A minibinder against glucose 1-dehydrogenase

The target was a bacterial glucose 1-dehydrogenase.

Target sequence: MVDGRVSRVHDHSHRSVLQSLRRRSARRPGSQAQGHDVISDHTLDRSYHMINLDGRVAIVTGGVQGIGLGVSLSLARAGANVVLAELVEERIPAAVAKIEEVGVQALGVQTDVTKADSVDHMVRATLERFGQIDILVNNAGLVIRKHITEQTEADYDAVLGVSLKGTFLCSARVVKEMRKRNTGAIVNLASQAAFRYTIPHVPYAAAKAGIVALTRDLAIEVGPMGIRVNAIAPGMIDSPGQHLSNTDEEIAERIKAIPLRRIGQPRDVGDAVAFLASDAAGYISGITLPVTGGR

Starting binder: GVKEEVEKAIKELKKIVKEILKESFEKPASEFPDIEKKHEKKFDEIVDFIEKNIDKLEDKEFLKKAKDKLLRLVIKAHTILQN

Predicted complex (target, then binder):
Amino acid sequence: MVDGRVSRVHDHSHRSVLQSLRRRSARRPGSQAQGHDVISDHTLDRSYHMINLDGRVAIVTGGVQGIGLGVSLSLARAGANVVLAELVEERIPAAVAKIEEVGVQALGVQTDVTKADSVDHMVRATLERFGQIDILVNNAGLVIRKHITEQTEADYDAVLGVSLKGTFLCSARVVKEMRKRNTGAIVNLASQAAFRYTIPHVPYAAAKAGIVALTRDLAIEVGPMGIRVNAIAPGMIDSPGQHLSNTDEEIAERIKAIPLRRIGQPRDVGDAVAFLASDAAGYISGITLPVTGGR
Amino acid sequence: GVKEEVEKAIKELKKIVKEILKESFEKPASEFPDIEKKHEKKFDEIVDFIEKNIDKLEDKEFLKKAKDKLLRLVIKAHTILQN
């Protein structure tokens, strides 16, 4: 089969001219009354950045607080429109407002990632609003801090259901849409818990290790469809889950063991997600990237 | 009977989840551990009660629905405070 059937090869000369026109014509979508808008001739637009997600559509599960909100904001700052797939619908309006304040579009969809019909609704709502799905971030997850002697079947089912099953259901459903366009990026939130013991949370560690394996195998299967699949394994990140899992004293002591000598922030994870979702990571698939400050 | 006691326990668990949600809007995320600690004992006691008694039930449709409701409440309670 010759490449002649793929006549869509971009001419570099033609592309340069179009980029130049876009920079001059409208990096300022509307006047701000104060006149303090970023002037396109005096600011960097995202066409000069390695991480440029302009016009892309990203779904972030569990996207309204903590790491999920940090991921949503990092994707928005990179230019993506963001769909917040969230169980706690009462939190959606505030998160949507924050994303829209960045200057992109946002859509909130109440979603229970443990239920296939809810995930299907999430995808259909995304397609109705934006017509495409370019990025899926599987961030929804739970930790339940209990020793194995206290963990219940309900604890296990909740942790595995949201973290691992939810990642599977969203990925399987979204791949069906991404393959239609021969493009896509999936970023899964694993954890350092997949690789080492930190606190009592056996079901969580199992779920996150399952996500590492899922990421590797899925990347192989969907690569021919133009879809990349990677994971991030965060270390200690300043988030609601971290505060529930560790006391302030434990956090302070653990910082001493972090080579960068600070607790990570949601944005540290979010910017790594945006990189993995971008064309700058175009040959990166199947990996789990530690985001740990060196721990 | 046991069926009615399980239904009552599920309703009580739902009230706790609503309370957790309300409190989560009144406090910054740094105080979510205090919300968890406030409710943890009673929440866990109710879950243990349901789990111990739900396996005694022979009504398969009720059993399935009750297990799903329990799971959704456990998921929601933790999701409010974490994600």

All structures and binding outcomes described here were computed by a model, and none was measured.

The first mutant, F25->P/I80->V, was expected to be a weaker binder than the starting design, the initial reference. Binder F25 had rested against target E90 and R91, and proline held neither. V80 kept a backbone hydrogen bond to target R91 but lost the one to target Q65.

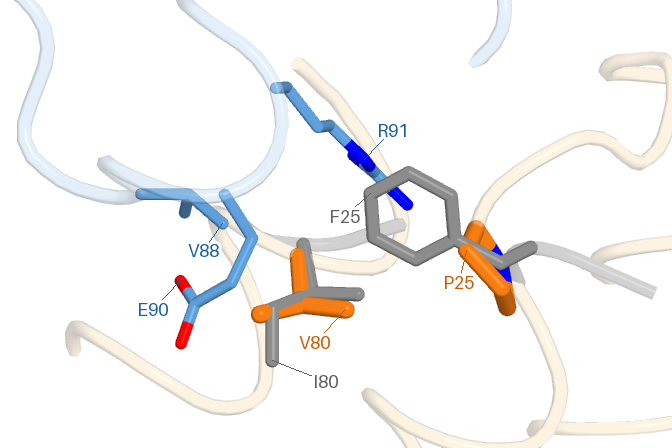
I80->V and F25->P beside target V88, E90 and R91, with old side chains gray, new ones orange and target residues blue. These views use one predicted model apiece and draw its polar contacts as dashes; the description keeps to bonds found in a majority of the models.

With L21->K/V47->F/L70->R, the modelled interface deteriorated. Each new residue found a partner: K21 formed a salt bridge with target E90, F47 met target T152 and A154, and R70 also reached A154. However, binder E51 lost its hydrogen bond to the A154 backbone, and binder I80 and Q82 lost some packing, which may have outweighed the gains.

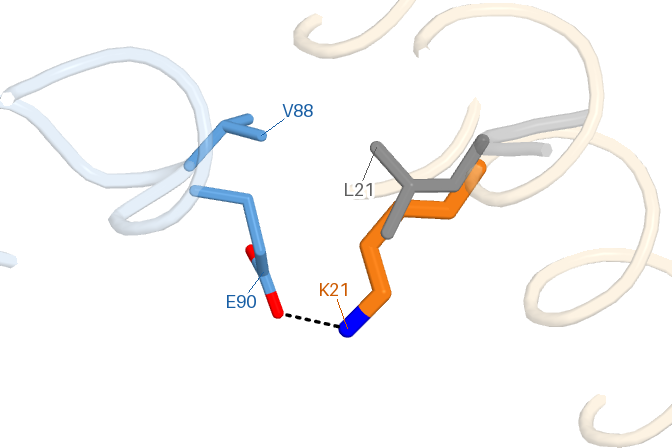
L21->K beside target V88 and E90.

F32->V/Q82->E was predicted to destabilize the complex greatly, leaving no reliable binding pose. In the reference, F32 lay against target P240, while Q82 sat among target L142, V143, G241 and L244 and hydrogen-bonded to the V143 backbone. Glutamate would bring charge into this largely nonpolar site and remove the amide's donor group, a plausible cost alongside the loss of the aromatic ring.

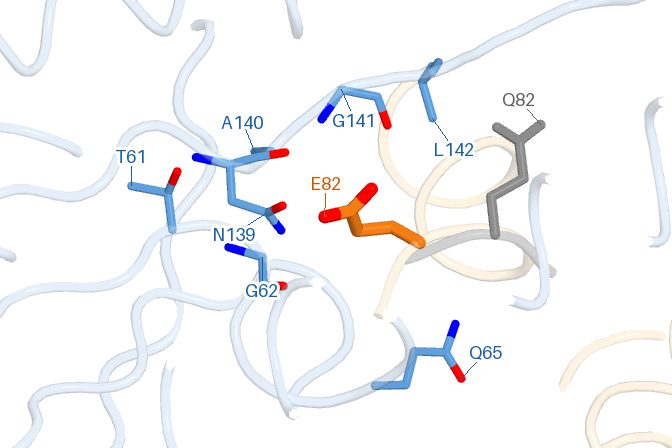
Q82->E laid onto the reference pose, near target Q65, G141 and L142.

The mutant E51->D/V74->E/L81->P was expected to be a far weaker binder and could not be placed with confidence. Binder V74 had grazed target I144, A154 and A158, a nonpolar patch probably ill suited to a carboxylate. Proline may also have distorted the third helix, and the shorter D51 may have fallen short of the target backbone.

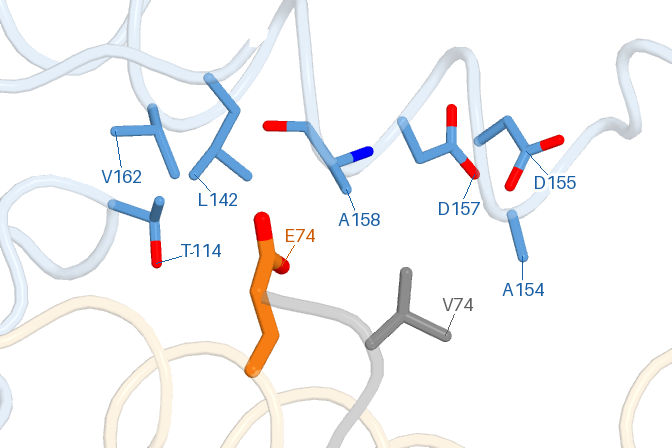
V74->E laid onto the reference pose, near target A154, D155, D157 and A158.

After S24->E/L81->I/N83->S, the modelled interface deteriorated sharply. E24 turned a hydrogen bond with target R91 into a salt bridge, but S83 lost the backbone hydrogen bond to target Q65, and I81 only brushed the surface. Packing shifted elsewhere too, with binder F25 leaving target R91 and binder I80 leaving target V88, suggesting a less favorable seating.

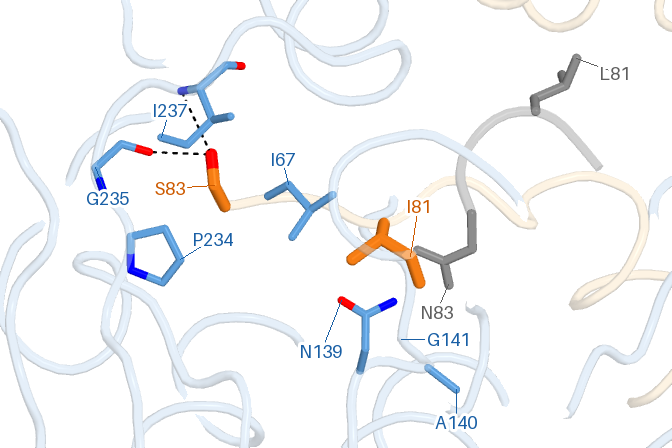
N83->S and L81->I near target N139, A140 and G141, with the old binder laid onto the new pose.

For L21->Q/E36->R/N83->L, the prediction was a much less stable complex, with no dependable pose. The original residues had contacted target E90, L244 and Q65, respectively. Which disturbance mattered most could not be determined.

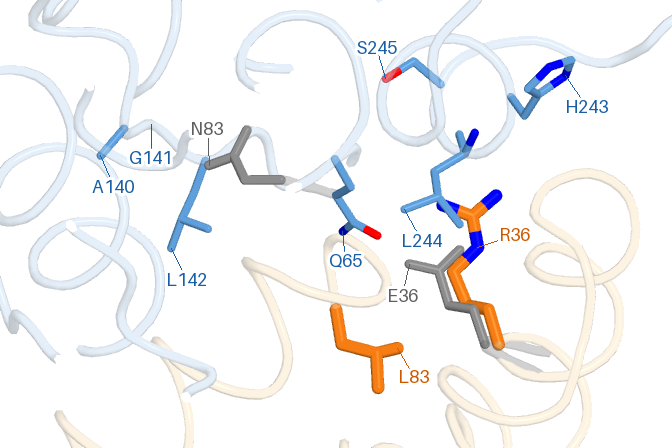
E36->R and N83->L laid onto the reference pose, near target Q65, H243 and L244.

L21->N/D44->M/N83->W was expected to bind far more weakly, and its placement was uncertain. Methionine could not retain the salt bridge between binder D44 and target K146, and tryptophan may have been too bulky for the space beside target Q65.

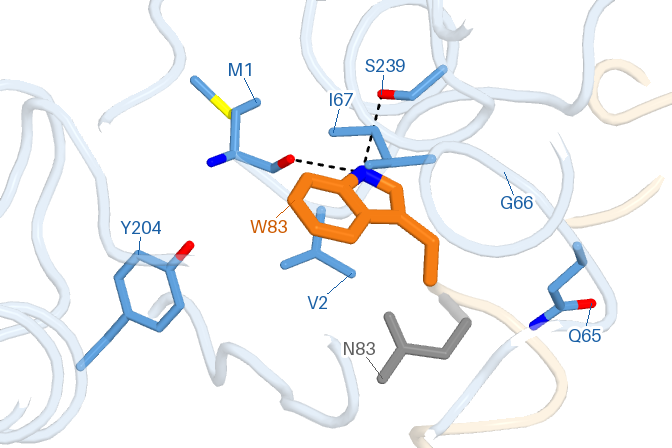
N83->W with target Q65, G66, I67, Y204 and S239.

The mutations E36->L/V74->I were predicted to stabilize the complex, and this mutant became the reference. L36 kept the contact with target L244, now matching one nonpolar side chain with another. I74, one carbon larger than valine, settled against target A154 where contact had been marginal. Either change, or both, could account for the gain.

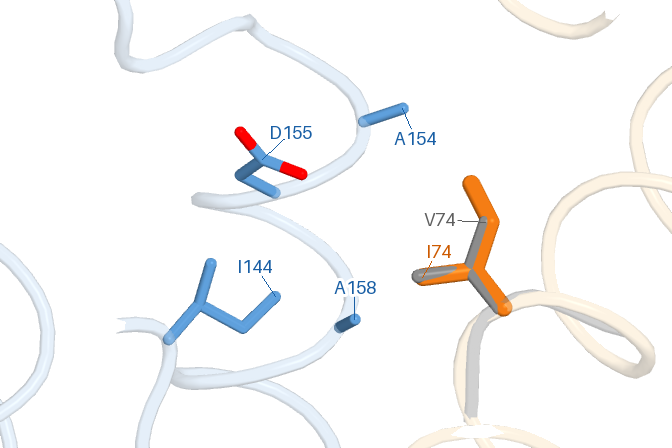
V74->I beside target I144, A154, D155 and A158.

On that background, A29->V/P33->L/Q82->M made the modelled interface deteriorate. V29 still met target P240, whereas L33 kept target L244 but lost H243. M82 gained a main-chain hydrogen bond with target G241 but gave up the bond to target V143 and the contact with L142. Methionine has roughly glutamine's reach, so the missing amide was a possible cause.

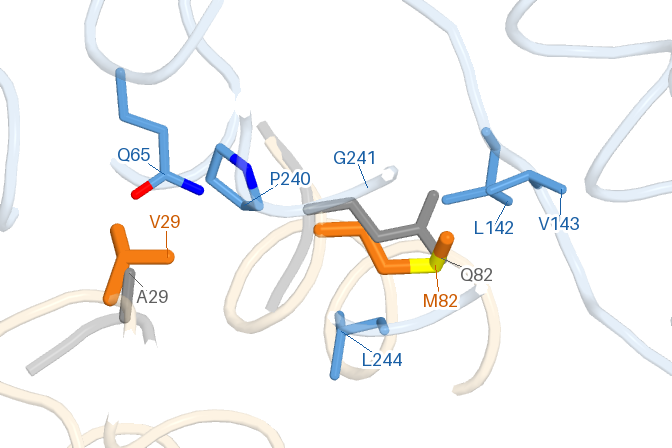
Q82->M and A29->V near target V143, P240, G241 and L244.

A29->M/Q82->L was expected to be a much weaker binder. M29 spread onto target S239 as well as P240, but L82 retained only target L142 among the glutamine's partners. Hydrophobicity alone apparently could not replace that residue's shape and hydrogen bond.

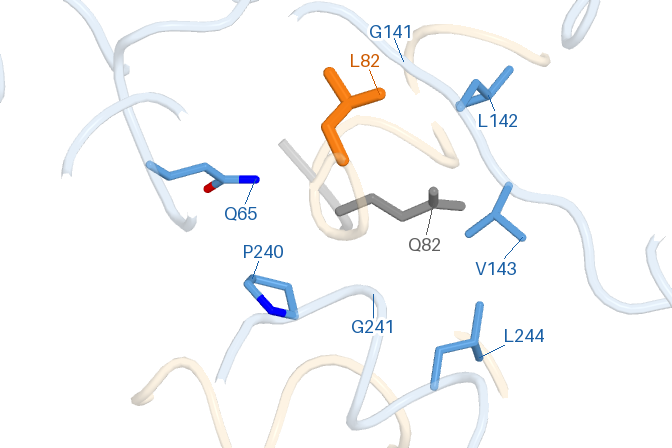
Q82->L near target L142, V143, G241 and L244.

The pair D68->Y/Q82->T was predicted to destabilize the complex severely. Y68 exchanged a salt bridge with target K115 for packing and a hydrogen bond to target D112, while binder R72 lost its salt bridge to D112. The short T82 touched target L244 and bonded to the G241 backbone, but no longer held target L142 or V143.

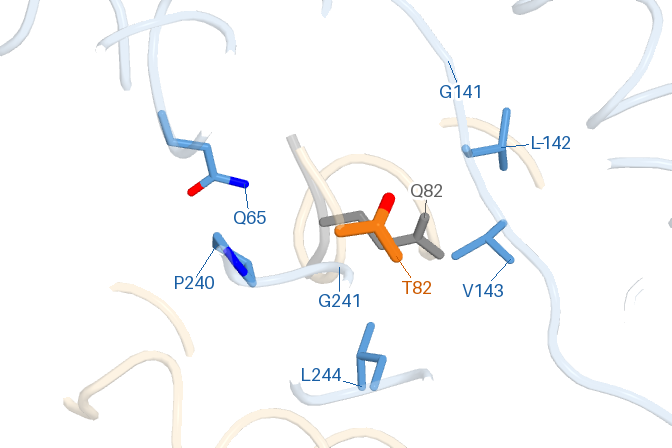
Q82->T near target L142, V143, G241 and L244.

With A29->F/I75->N, the modelled interface deteriorated markedly. F29 extended across target S239, P240 and H243, and binder K76 gained a salt bridge with target E90. Binder I75, however, had covered target A158 and V162, whereas N75 faced target L87 and V162. Burying a polar amide against these hydrocarbon side chains was probably costly.

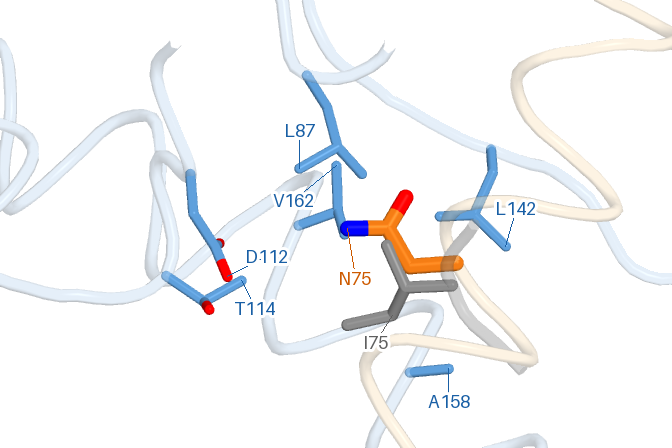
I75->N near target L87, L142, A158 and V162.

S24->R/L71->S/I74->W was expected to be a far weaker binder, and no trustworthy pose emerged. Judging from the reference, arginine would face the like charge of target R91, serine would give up packing against target D157 and A158, and tryptophan might crowd target A154.

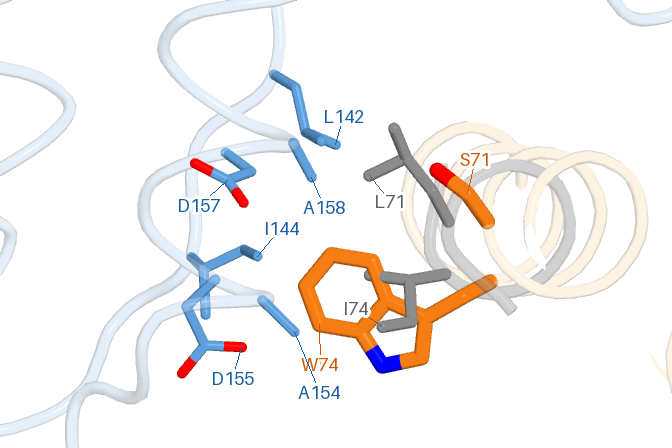
I74->W and L71->S with target I144, A154, D157 and A158.

With F25->L/F32->Y/L71->V, the modelled interface improved, and all three mutations passed into the reference. L25 kept target E90 but released R91, while Y32 left target P240 and hydrogen-bonded to R91, presumably through its hydroxyl. V71 added target A154 to the contacts with D157 and A158. Binder L70 and E51 also gained packing, on target A154 and T152 respectively, so the smaller valine may have let the helices sit closer, although its effect was not isolated.

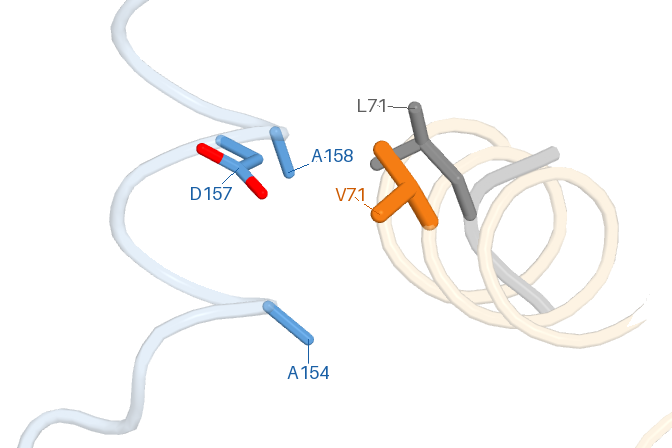
L71->V beside target A154, D157 and A158.

The combination Y32->F/P33->Y/I74->F was predicted to destabilize the complex greatly. F32 lost the hydrogen bond to target R91 and returned to P240, while Y33 kept target L244. F74 touched more of the target, adding I144 and D155, yet binder D44 lost its salt bridge and binder E51 its hold on target T152 and A154. The ring may have wedged the surfaces apart.

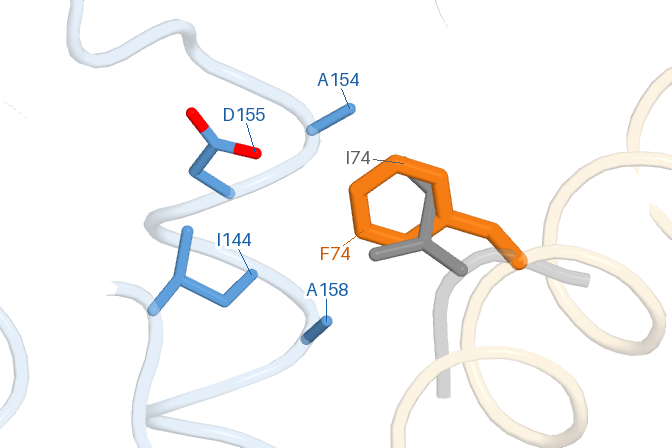
I74->F beside target I144, A154, D155 and A158.

R72->E/L81->F was expected to give a weaker binder. Binder R72 had lain against the like-charged target K115, but glutamate formed no lasting contact, and binder D68 lost its salt bridge to that lysine. F81 added target G241 to its contact with L244. Despite some gains elsewhere, the hydrogen bonds from binder Y32 to target R91 and from binder I80 to target Q65 disappeared.

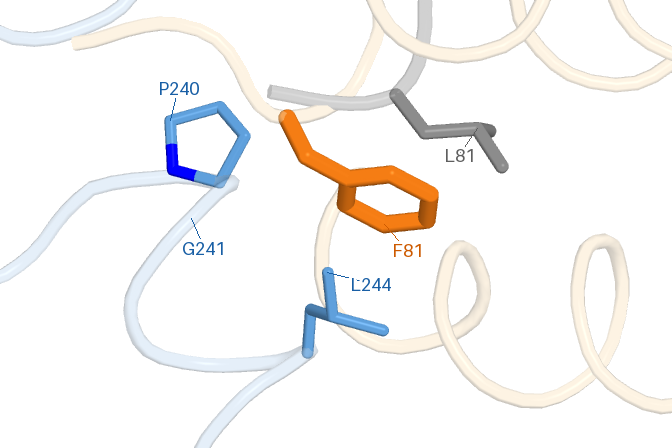
L81->F near target P240, G241 and L244, with the old binder laid onto the new pose.

After L21->F/S24->D/L81->M, the modelled interface deteriorated steeply. F21 pressed against target V88 and E90, and D24 formed a salt bridge with target R91, but binder L25 and Y32 lost their contacts with that same patch, perhaps through competition. Target L244 was also less well covered, as M81 only skimmed it and binder P33 withdrew.

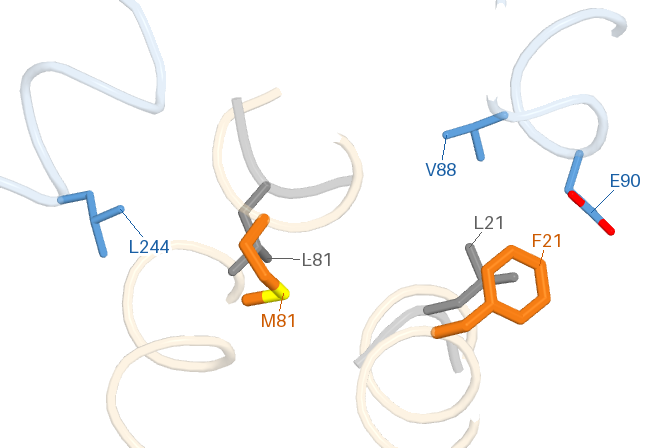
L21->F and L81->M near target V88, E90 and L244.

The best design overall carried F25->L/F32->Y/E36->L/L71->V/V74->I. It was expected to be a far stronger binder than the starting design, and its interface was modelled with confidence.

Final binder: GVKEEVEKAIKELKKIVKEILKESLEKPASEYPDILKKHEKKFDEIVDFIEKNIDKLEDKEFLKKAKDKLVRLIIKAHTILQN

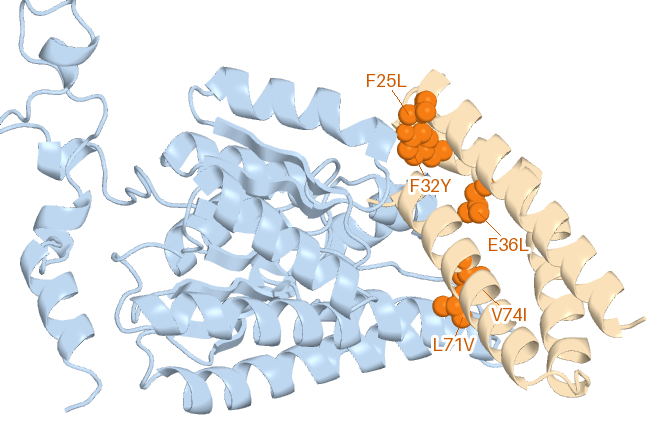
The whole final complex, with the target pale blue, the binder pale orange and side chains that differ from the start as orange spheres.

Because mutations always came in groups, the preferences of single positions remained inferences. The predictions favored a third helix with moderately sized aliphatic side chains: L70, V71, I74 and I75 over the target patch formed by A154, A158 and V162, and L81 joining binder P33 and L36 against target L244. Binder H78 covered target L142 and I144, and Q82 combined packing with a hydrogen bond to the target V143 backbone. Every mutant that replaced Q82 fared worse, as did those that replaced binder L81 or N83.

Around this core, the predictions favored neutral hydrogen-bonding partners for target R91, supplied by S24 and Y32. They also favored keeping acidic D44 and D68 opposite target K146 and K115, E51 at the target A154 backbone, and the backbone bonds from I80 and N83 to target Q65. They disfavored charged or aromatic residues at binder position 74, polar ones at 71 and 75, and new prolines within helices. Extra bulk or a new salt bridge brought no predicted benefit when established contacts were lost alongside it.